Side-chain swaps in a nanobody against a Ruminococcus DUF2577 protein

A lysine on a loop, with its long hydrocarbon stem and positive tip, marks the site on this target, a DUF2577 family protein from Ruminococcus. The site also offers a hydrophobic patch, a glutamate and several serines. Every structure and every change in binding described here is a computed prediction, unconfirmed by measurement.

Target sequence: MSDASSIKALFQSLIPSQLSIITARVTSASPLKCVSCNNEKLQISSGSLIVPNHLKKHTETVNFFIDNKNYKDVKMTIDSSLKVNDIVLLLYLEQKSKFLVIGKGG

Starting nanobody sequence: QVQLVESGGGLVQSGDSLRLSCTASGRSFSLFLMGWYRQAPGKRRELVADIFPDGDTNYADSVKGRFTISRDNTKDTVYLQMNSLKPEDTAVYYCNALRLRTMEDYWGKGTQVTVSS

This is the structural model for those sequences.
């Protein structure tokens, strides 16, 4: 068998599965919802989204050096919460049927 | 070969209920996003409802509270329970299956729903 189409299909079956990464726009912040930028009919609800802690309101302990002075162990509140119209990068975890928010785009 | 076959459409009166079924064959659809779309004459096909593999659902605003999507993976079947039907719900209803990892999708041939006033 020397059909070029059949040979291409064979080689393509040997390529490992690809990670599925999509861009989406946040349509609601509470509850969190987004829609795929490439397929506006693909709507993703909060139950299917995993948001890492750094994309929520949280505190960090930081050290500063300002005007030749050291400030140590300062609590800083960081609010990187997702807001309506934010663009996010989502990784689809098929075994869990979940989308991991890996970052904000933009 | 992969197929999606819709059933349960028909002619009903305003206020009636219908239940649509879509049965898949040729492969397991347990990892697919399953959905119902509809298309009225002269209009674009629009999402009615979809259901994720983990059971999360989405509905168009126009059907929220009246329609319910569900799935039975042991029968490879997705259902759309349509209550309080209105003439505006008249359309051909299509079953869709989408695998999000690969973006493979499949469509049924559709079933007509007609709601008379």
């Amino acid at each position: 068998m020397s059909d070029a189409s059949s040979i291409k299909a064979l080689f393509q079956s040997l390529i490992p599965s690809q990670l599925s990464i999509i861009t989406a726009r946040v349509t609601s912040a509470s509850p969190l919802k987004c829609v795929s930028c490439n397929n506006e009919k693909l709507q993703i609800s909060s139950g299917s989204l995993i948001v890492p802690n750094h994309l929520k309101k949280h505190t960090e302990t930081v050290n500063f050096f300002i005007d030749n002075k050291n400030y140590k162990d300062v609590k800083m509140t960081i609010d990187s919460s997702l807001k309506v119209n934010d663009i996010v990068l989502l990784l689809y975890l098929e075994q869990k049927s979940k989308f991991l928010v890996i970052g904000k785009g933009g | 070969q992969v197929q999606l076959v819709e059933s349960g459409g028909g002619l009903v009166q305003s206020g009636d209920s219908l239940r649509l079924s879509c049965t898949a064959s040729g492969r397991s659809f347990s990892l697919f996003l399953m959905g119902w779309y509809r298309q009225a004459p002269g209009k674009r096909r629009e999402l009615v409802a979809d259901i994720f593999p983990d059971g999360d659902t989405n509905y168009a605003d126009s059907v929220k509270g009246r329609f319910t999507i569900s799935r039975d993976n042991t029968k490879d079947t997705v259902y759309l329970q349509m209550n309080s039907l209105k003439p505006e719900d008249t359309a051909v209803y299509y079953c869709n299956a989408l695998r999000l990892r690969t973006m493979e999708d499949y469509w049924g041939k559709g079933t007509q729903v007609t709601v008379s006033s």

Numbering runs sequentially along each chain and follows no antibody scheme. At the start, the binder's Tyr37 rests against that lysine, target Lys41. Binder Leu100 covers the patch of target Leu42, Tyr92 and Phe99, while binder Arg99 and Arg101 form salt bridges with target Glu94. Each design makes one swap in the template, meaning the best binder so far.

1. Q: Is aspartate 50 to tyrosine, in CDR2, an upgrade? A: No, it is a predicted downgrade. The aspartate only grazes target Lys41, and the tyrosine design cannot be placed with confidence. Lost negative charge or added bulk may be responsible, but there are no reliable new contacts to check.

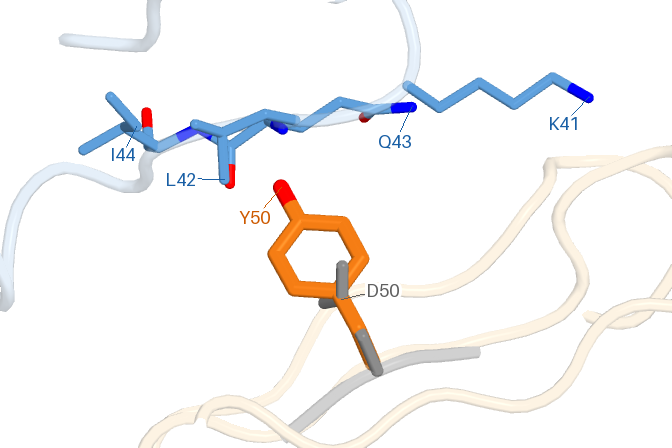
Aspartate 50 (gray) to tyrosine (orange), overlaid on the template's pose, with target Lys41, Leu42, Gln43 and Ile44 (blue). Each close-up shows one of several predicted models, with close polar atoms joined by dashes; the description keeps to bonds found in a majority of the models.

2. Q: With proline 53 to threonine, in CDR2, does the binder become less sticky? A: Yes, it is predicted to be less sticky. The proline lies against target Ser97, whereas the threonine design has no dependable pose. Proline's ring restricts the backbone, so it may help shape this loop.

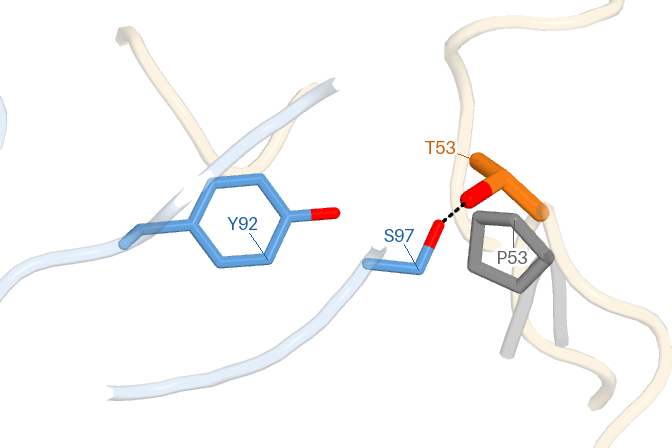
Proline 53 to threonine, with target Tyr92 and Ser97.

3. Q: How does leucine 33 to arginine, in CDR1, compare with the template? A: It outperforms the template in predicted affinity and replaces it. The leucine hardly reaches target Leu42, while the longer, polar arginine hydrogen-bonds to the backbone of target Lys41. Binder Phe52 and Leu98 also settle onto target Leu42, and binder Met103 onto target Ile22. Binder Pro53 eases off target Ser97, and binder Lys64 leaves the like-charged target Lys33. The new bond and these shifts may both contribute.

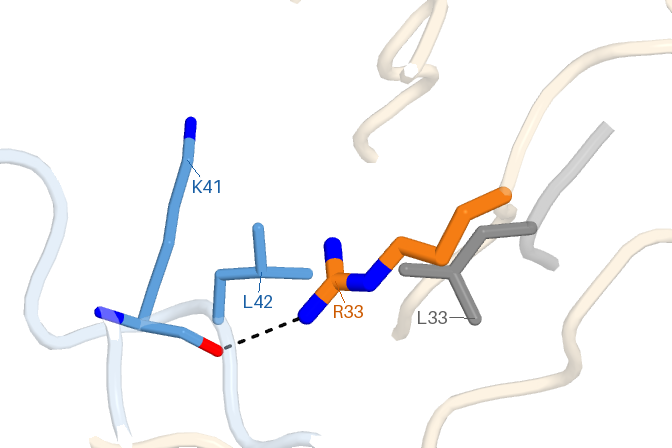
Leucine 33 to arginine, with target Lys41 and Leu42.

4. Q: Is proline 53 to leucine an upgrade? A: No, it is a large predicted downgrade. The proline now only brushes target Tyr92 and Ser97, yet the leucine design yields no trustworthy pose. Since polar and hydrophobic replacements both lose, proline probably matters more for loop shape than for contact.

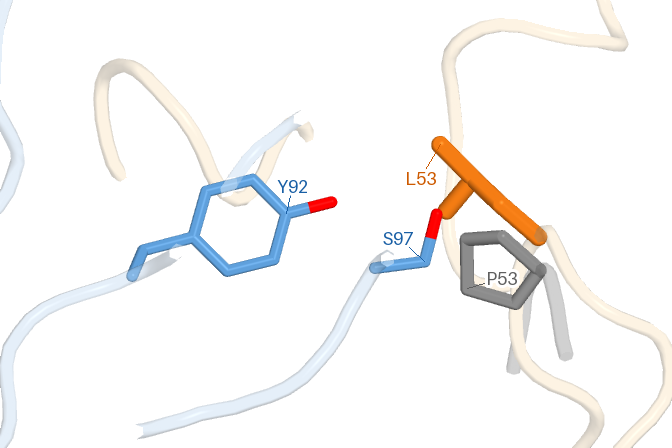
Proline 53 to leucine, with target Tyr92 and Ser97.

5. Q: Does aspartate 105 to asparagine, in CDR3, make the binder less sticky? A: Yes, less sticky, as modelled. The aspartate forms a salt bridge with target Lys41, while asparagine, similar in size but neutral, keeps no steady contact. Among other shifts, binder Met103 leaves target Ile22. The missing charge is the likeliest cause.

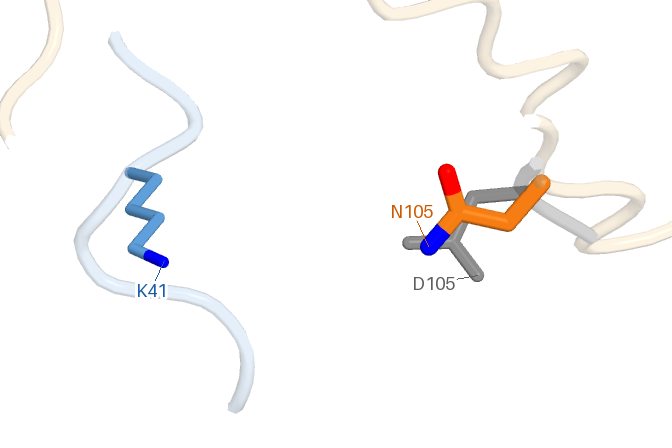
Aspartate 105 to asparagine, with target Lys41.

6. Q: How does leucine 100 to proline, in CDR3, compare with the template? A: It far outperforms it in computed affinity and becomes the new template. Both residues cover target Leu42, Tyr92 and Phe99, so those contacts alone do not explain the gain. Elsewhere, binder Phe52, Pro53 and Asn96 gain packing against target Phe99, Ser97 and Lys41 respectively, while binder Arg101 loses a hydrogen bond to target Ser17. Proline may hold CDR3 in a shape that seats the whole face better.

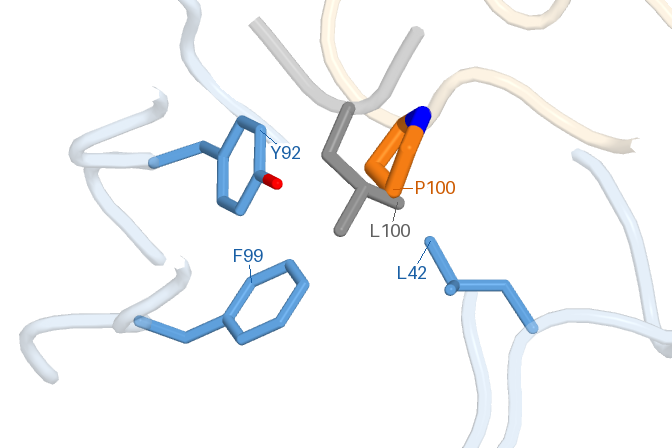
Leucine 100 to proline, with target Leu42, Tyr92 and Phe99.

7. Q: Is phenylalanine 52 to tryptophan, in CDR2, an upgrade? A: No, the prediction is a large downgrade. Tryptophan keeps phenylalanine's contacts with target Leu42 and Phe99 and adds target Tyr92. However, binder Arg33 loses its bond to the target Lys41 backbone, which binder Tyr37 now engages. Binder Asp56 loses its bond to target Ser45, and binder Leu98 leaves target Lys41. The larger ring seems to displace its neighbours.

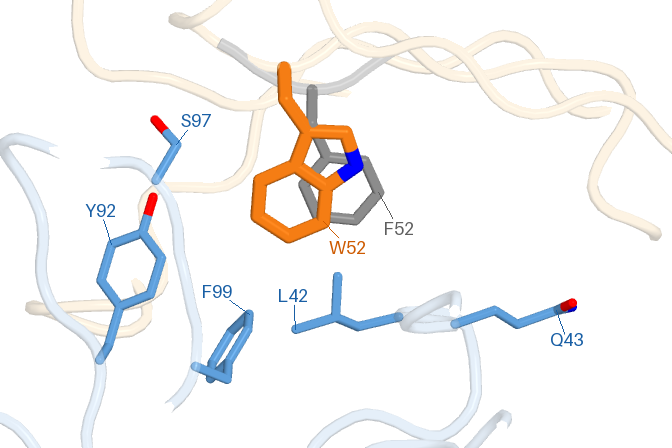
Phenylalanine 52 to tryptophan, with target Leu42, Tyr92 and Phe99.

8. Q: With aspartate 50 to asparagine, does the binder become less sticky? A: Yes, it is expected to be less sticky. Both side chains skim target Lys41, and asparagine also skims target Gln43. Around that lysine, binder Asn96 loses its packing while binder Tyr37 and Asp105 gain contacts. Because size hardly changes, the result suggests that the negative charge helps even without a salt bridge.

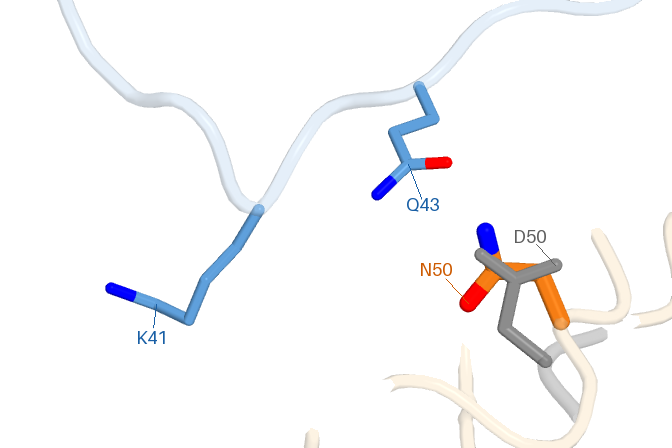
Aspartate 50 to asparagine, with target Lys41 and Gln43.

9. Q: How does arginine 101 to histidine, in CDR3, compare with the template? A: Its predicted affinity falls far short. The arginine lies against target Gln18, Tyr92 and Glu94 and forms a salt bridge with the glutamate. Histidine, shorter and mostly neutral, probably cannot do the same, although this design's pose is too uncertain to show it.

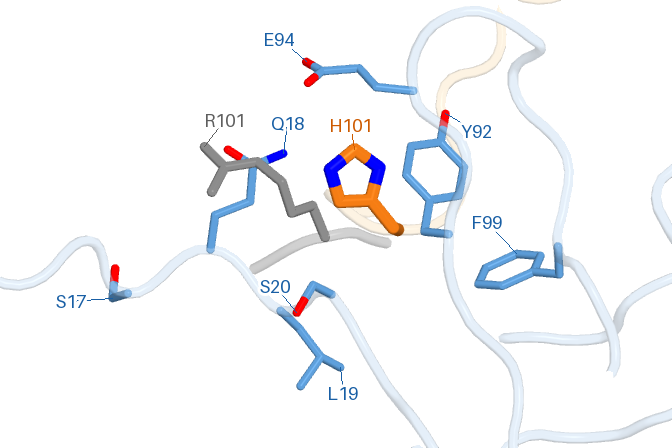
Arginine 101 to histidine, with target residues including Gln18, Tyr92 and Glu94.

10. Q: Is asparagine 96 to tryptophan, in CDR3, an upgrade? A: No, it is a steep computed downgrade. The small asparagine fits against target Lys41, and no convincing pose emerges with tryptophan. There may be no room for a double ring beside the lysine.

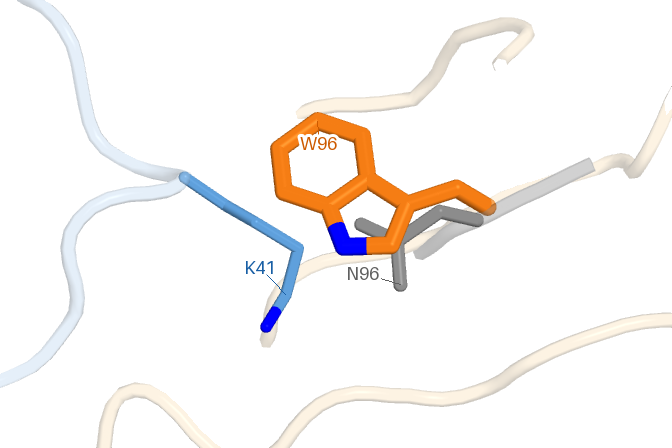
Asparagine 96 to tryptophan, overlaid on the template's pose, with target Lys41.

11. Q: Does leucine 31 to asparagine, in CDR1, make the binder less sticky? A: No, it is predicted to be about equally sticky. Either side chain rests against target Glu94, which suggests that this contact does not need a hydrophobic residue. The template keeps leucine.

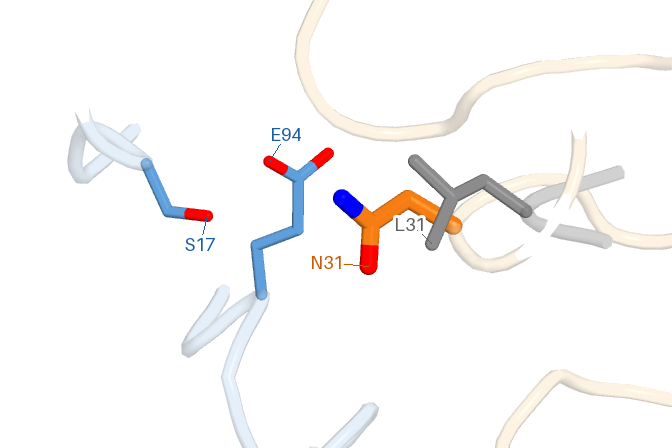
Leucine 31 to asparagine, with target Ser17 and Glu94.

12. Q: How does aspartate 50 to tryptophan compare with the template? A: It falls far short in modelled affinity. In place of aspartate's light touch on target Lys41, tryptophan presses on target Gln43 and Ser45, and binder Arg33 gains a bond to the target Gln43 backbone. But binder Tyr37 and Asn96 come off target Lys41, and binder Phe52 off target Leu42. The bulk apparently costs more useful packing than it supplies, on top of the lost charge.

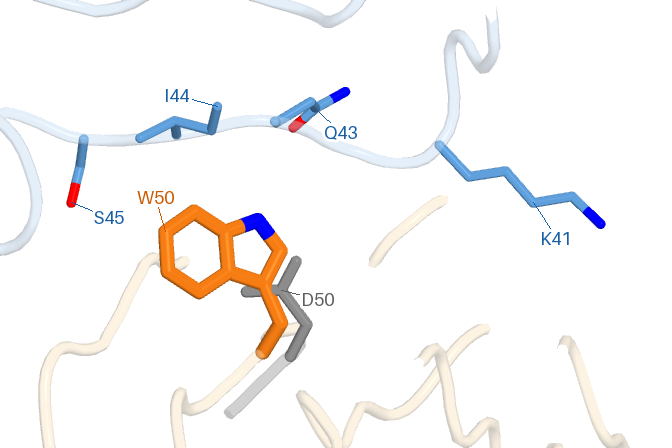
Aspartate 50 to tryptophan, with target Lys41, Gln43, Ile44 and Ser45.

13. Q: Is aspartate 56 to valine, in CDR2, an upgrade? A: Yes, it is a predicted upgrade, and valine joins the template. The aspartate hydrogen-bonds to target Ser45 and Ser48, whereas valine sits against target Gly47. Glycine leaves its backbone open to a compact nonpolar group, and the old bonds may not have repaid the cost of stripping water from a charge.

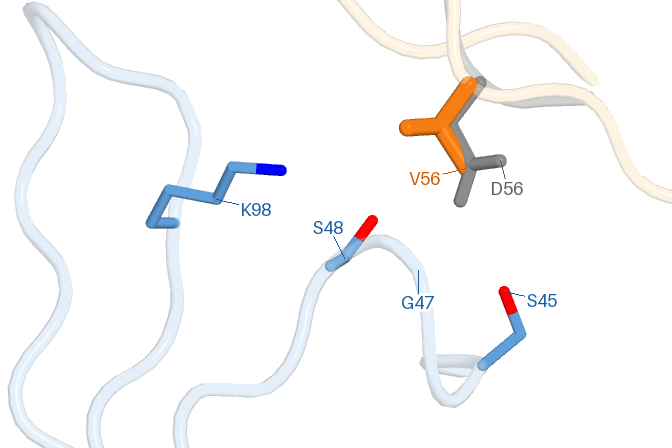
Aspartate 56 to valine, with target Ser45, Gly47, Ser48 and Lys98.

14. Q: With asparagine 58 to glutamine, in CDR2, does the binder become less sticky? A: No, about equally sticky, by prediction. Asparagine hydrogen-bonds to target Ser45. The longer glutamine leans on that serine and bonds to the backbone of target Gln43 instead. It looks like an even trade, and asparagine stays.

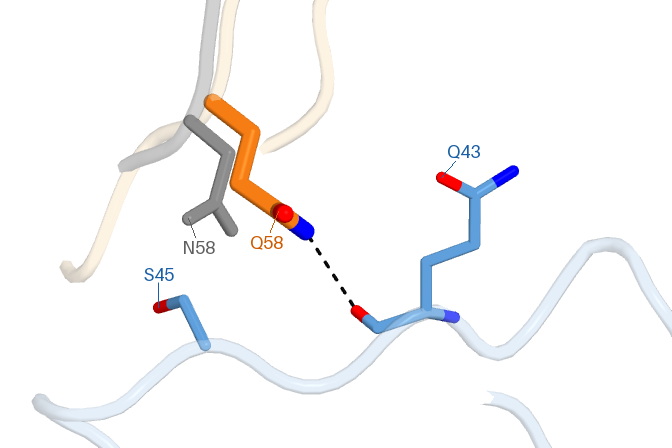
Asparagine 58 to glutamine, with target Gln43 and Ser45.

15. Q: How does proline 100 to methionine compare with the template? A: Its expected affinity falls far short. Methionine covers the same target Leu42, Tyr92 and Phe99, and binder Tyr37 gains a bond to the target Lys41 backbone. However, binder Phe52 lifts off target Leu42 and Phe99, and binder Leu98 leaves target Asn39. Leucine and methionine both trail proline, which points to backbone restraint as its advantage.

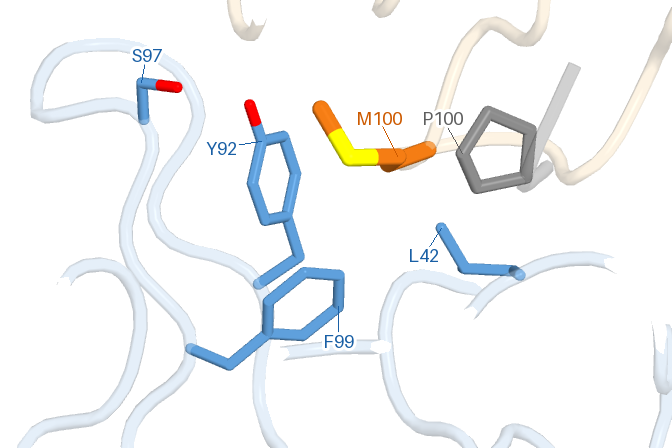
Proline 100 to methionine, with target Leu42, Tyr92, Ser97 and Phe99.

16. Q: Is aspartate 50 to phenylalanine an upgrade? A: No, it is a modelled downgrade. In this template the aspartate just grazes target Gln43. The ring makes fuller contact there, but binder Phe52 leaves target Leu42, binder Pro53 leaves target Ser97, and binder Asn58 loses its bond to target Ser45. Again, trading charge for bulk seems to unsettle the neighbours.

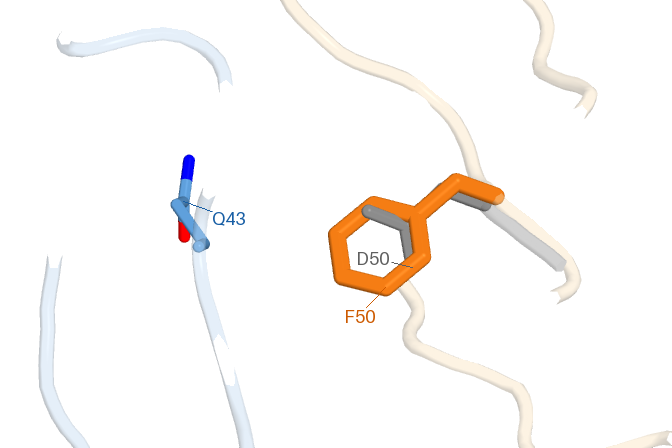
Aspartate 50 to phenylalanine, with target Gln43.

The best design carries leucine 33 to arginine, leucine 100 to proline and aspartate 56 to valine. It is predicted to bind far better than the starting nanobody, with moderate confidence in its modelled interface.

Final sequence: QVQLVESGGGLVQSGDSLRLSCTASGRSFSLFRMGWYRQAPGKRRELVADIFPDGVTNYADSVKGRFTISRDNTKDTVYLQMNSLKPEDTAVYYCNALRPRTMEDYWGKGTQVTVSS

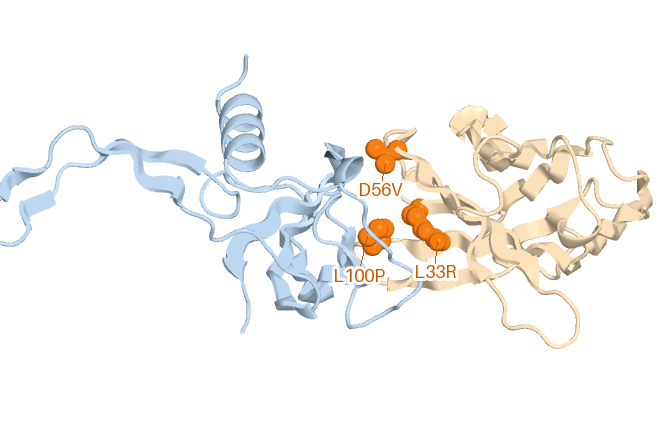
The final complex, with the target pale blue, the binder pale orange and the swapped side chains as orange spheres.

The predictions favor a binder that covers the target's Leu42, Tyr92 and Phe99 with a rigid proline at 100 and a phenylalanine at 52, with proline kept at 53. Around target Lys41, they favor binder Arg33 bonding to the backbone, Asp105 pairing with the charge and a small, acidic Asp50 nearby, while binder Tyr37, Asn96, Leu98 and Trp107 supply packing. Binder Arg101 is favored opposite target Glu94. The salt bridges from binder Arg99 to that glutamate and from binder Asp54 to target Lys98 persist but are untested. Binder position 56 does better with valine than with aspartate, and positions 31 and 58 tolerate the polar swaps tried.

The predictions argue against removing the binder's charges at 50, 101 and 105, replacing its prolines at 53 and 100, or placing an aromatic ring at 50 or tryptophan at 52 or 96. On this surface, a bigger side chain can gain contacts of its own while its neighbours lose theirs.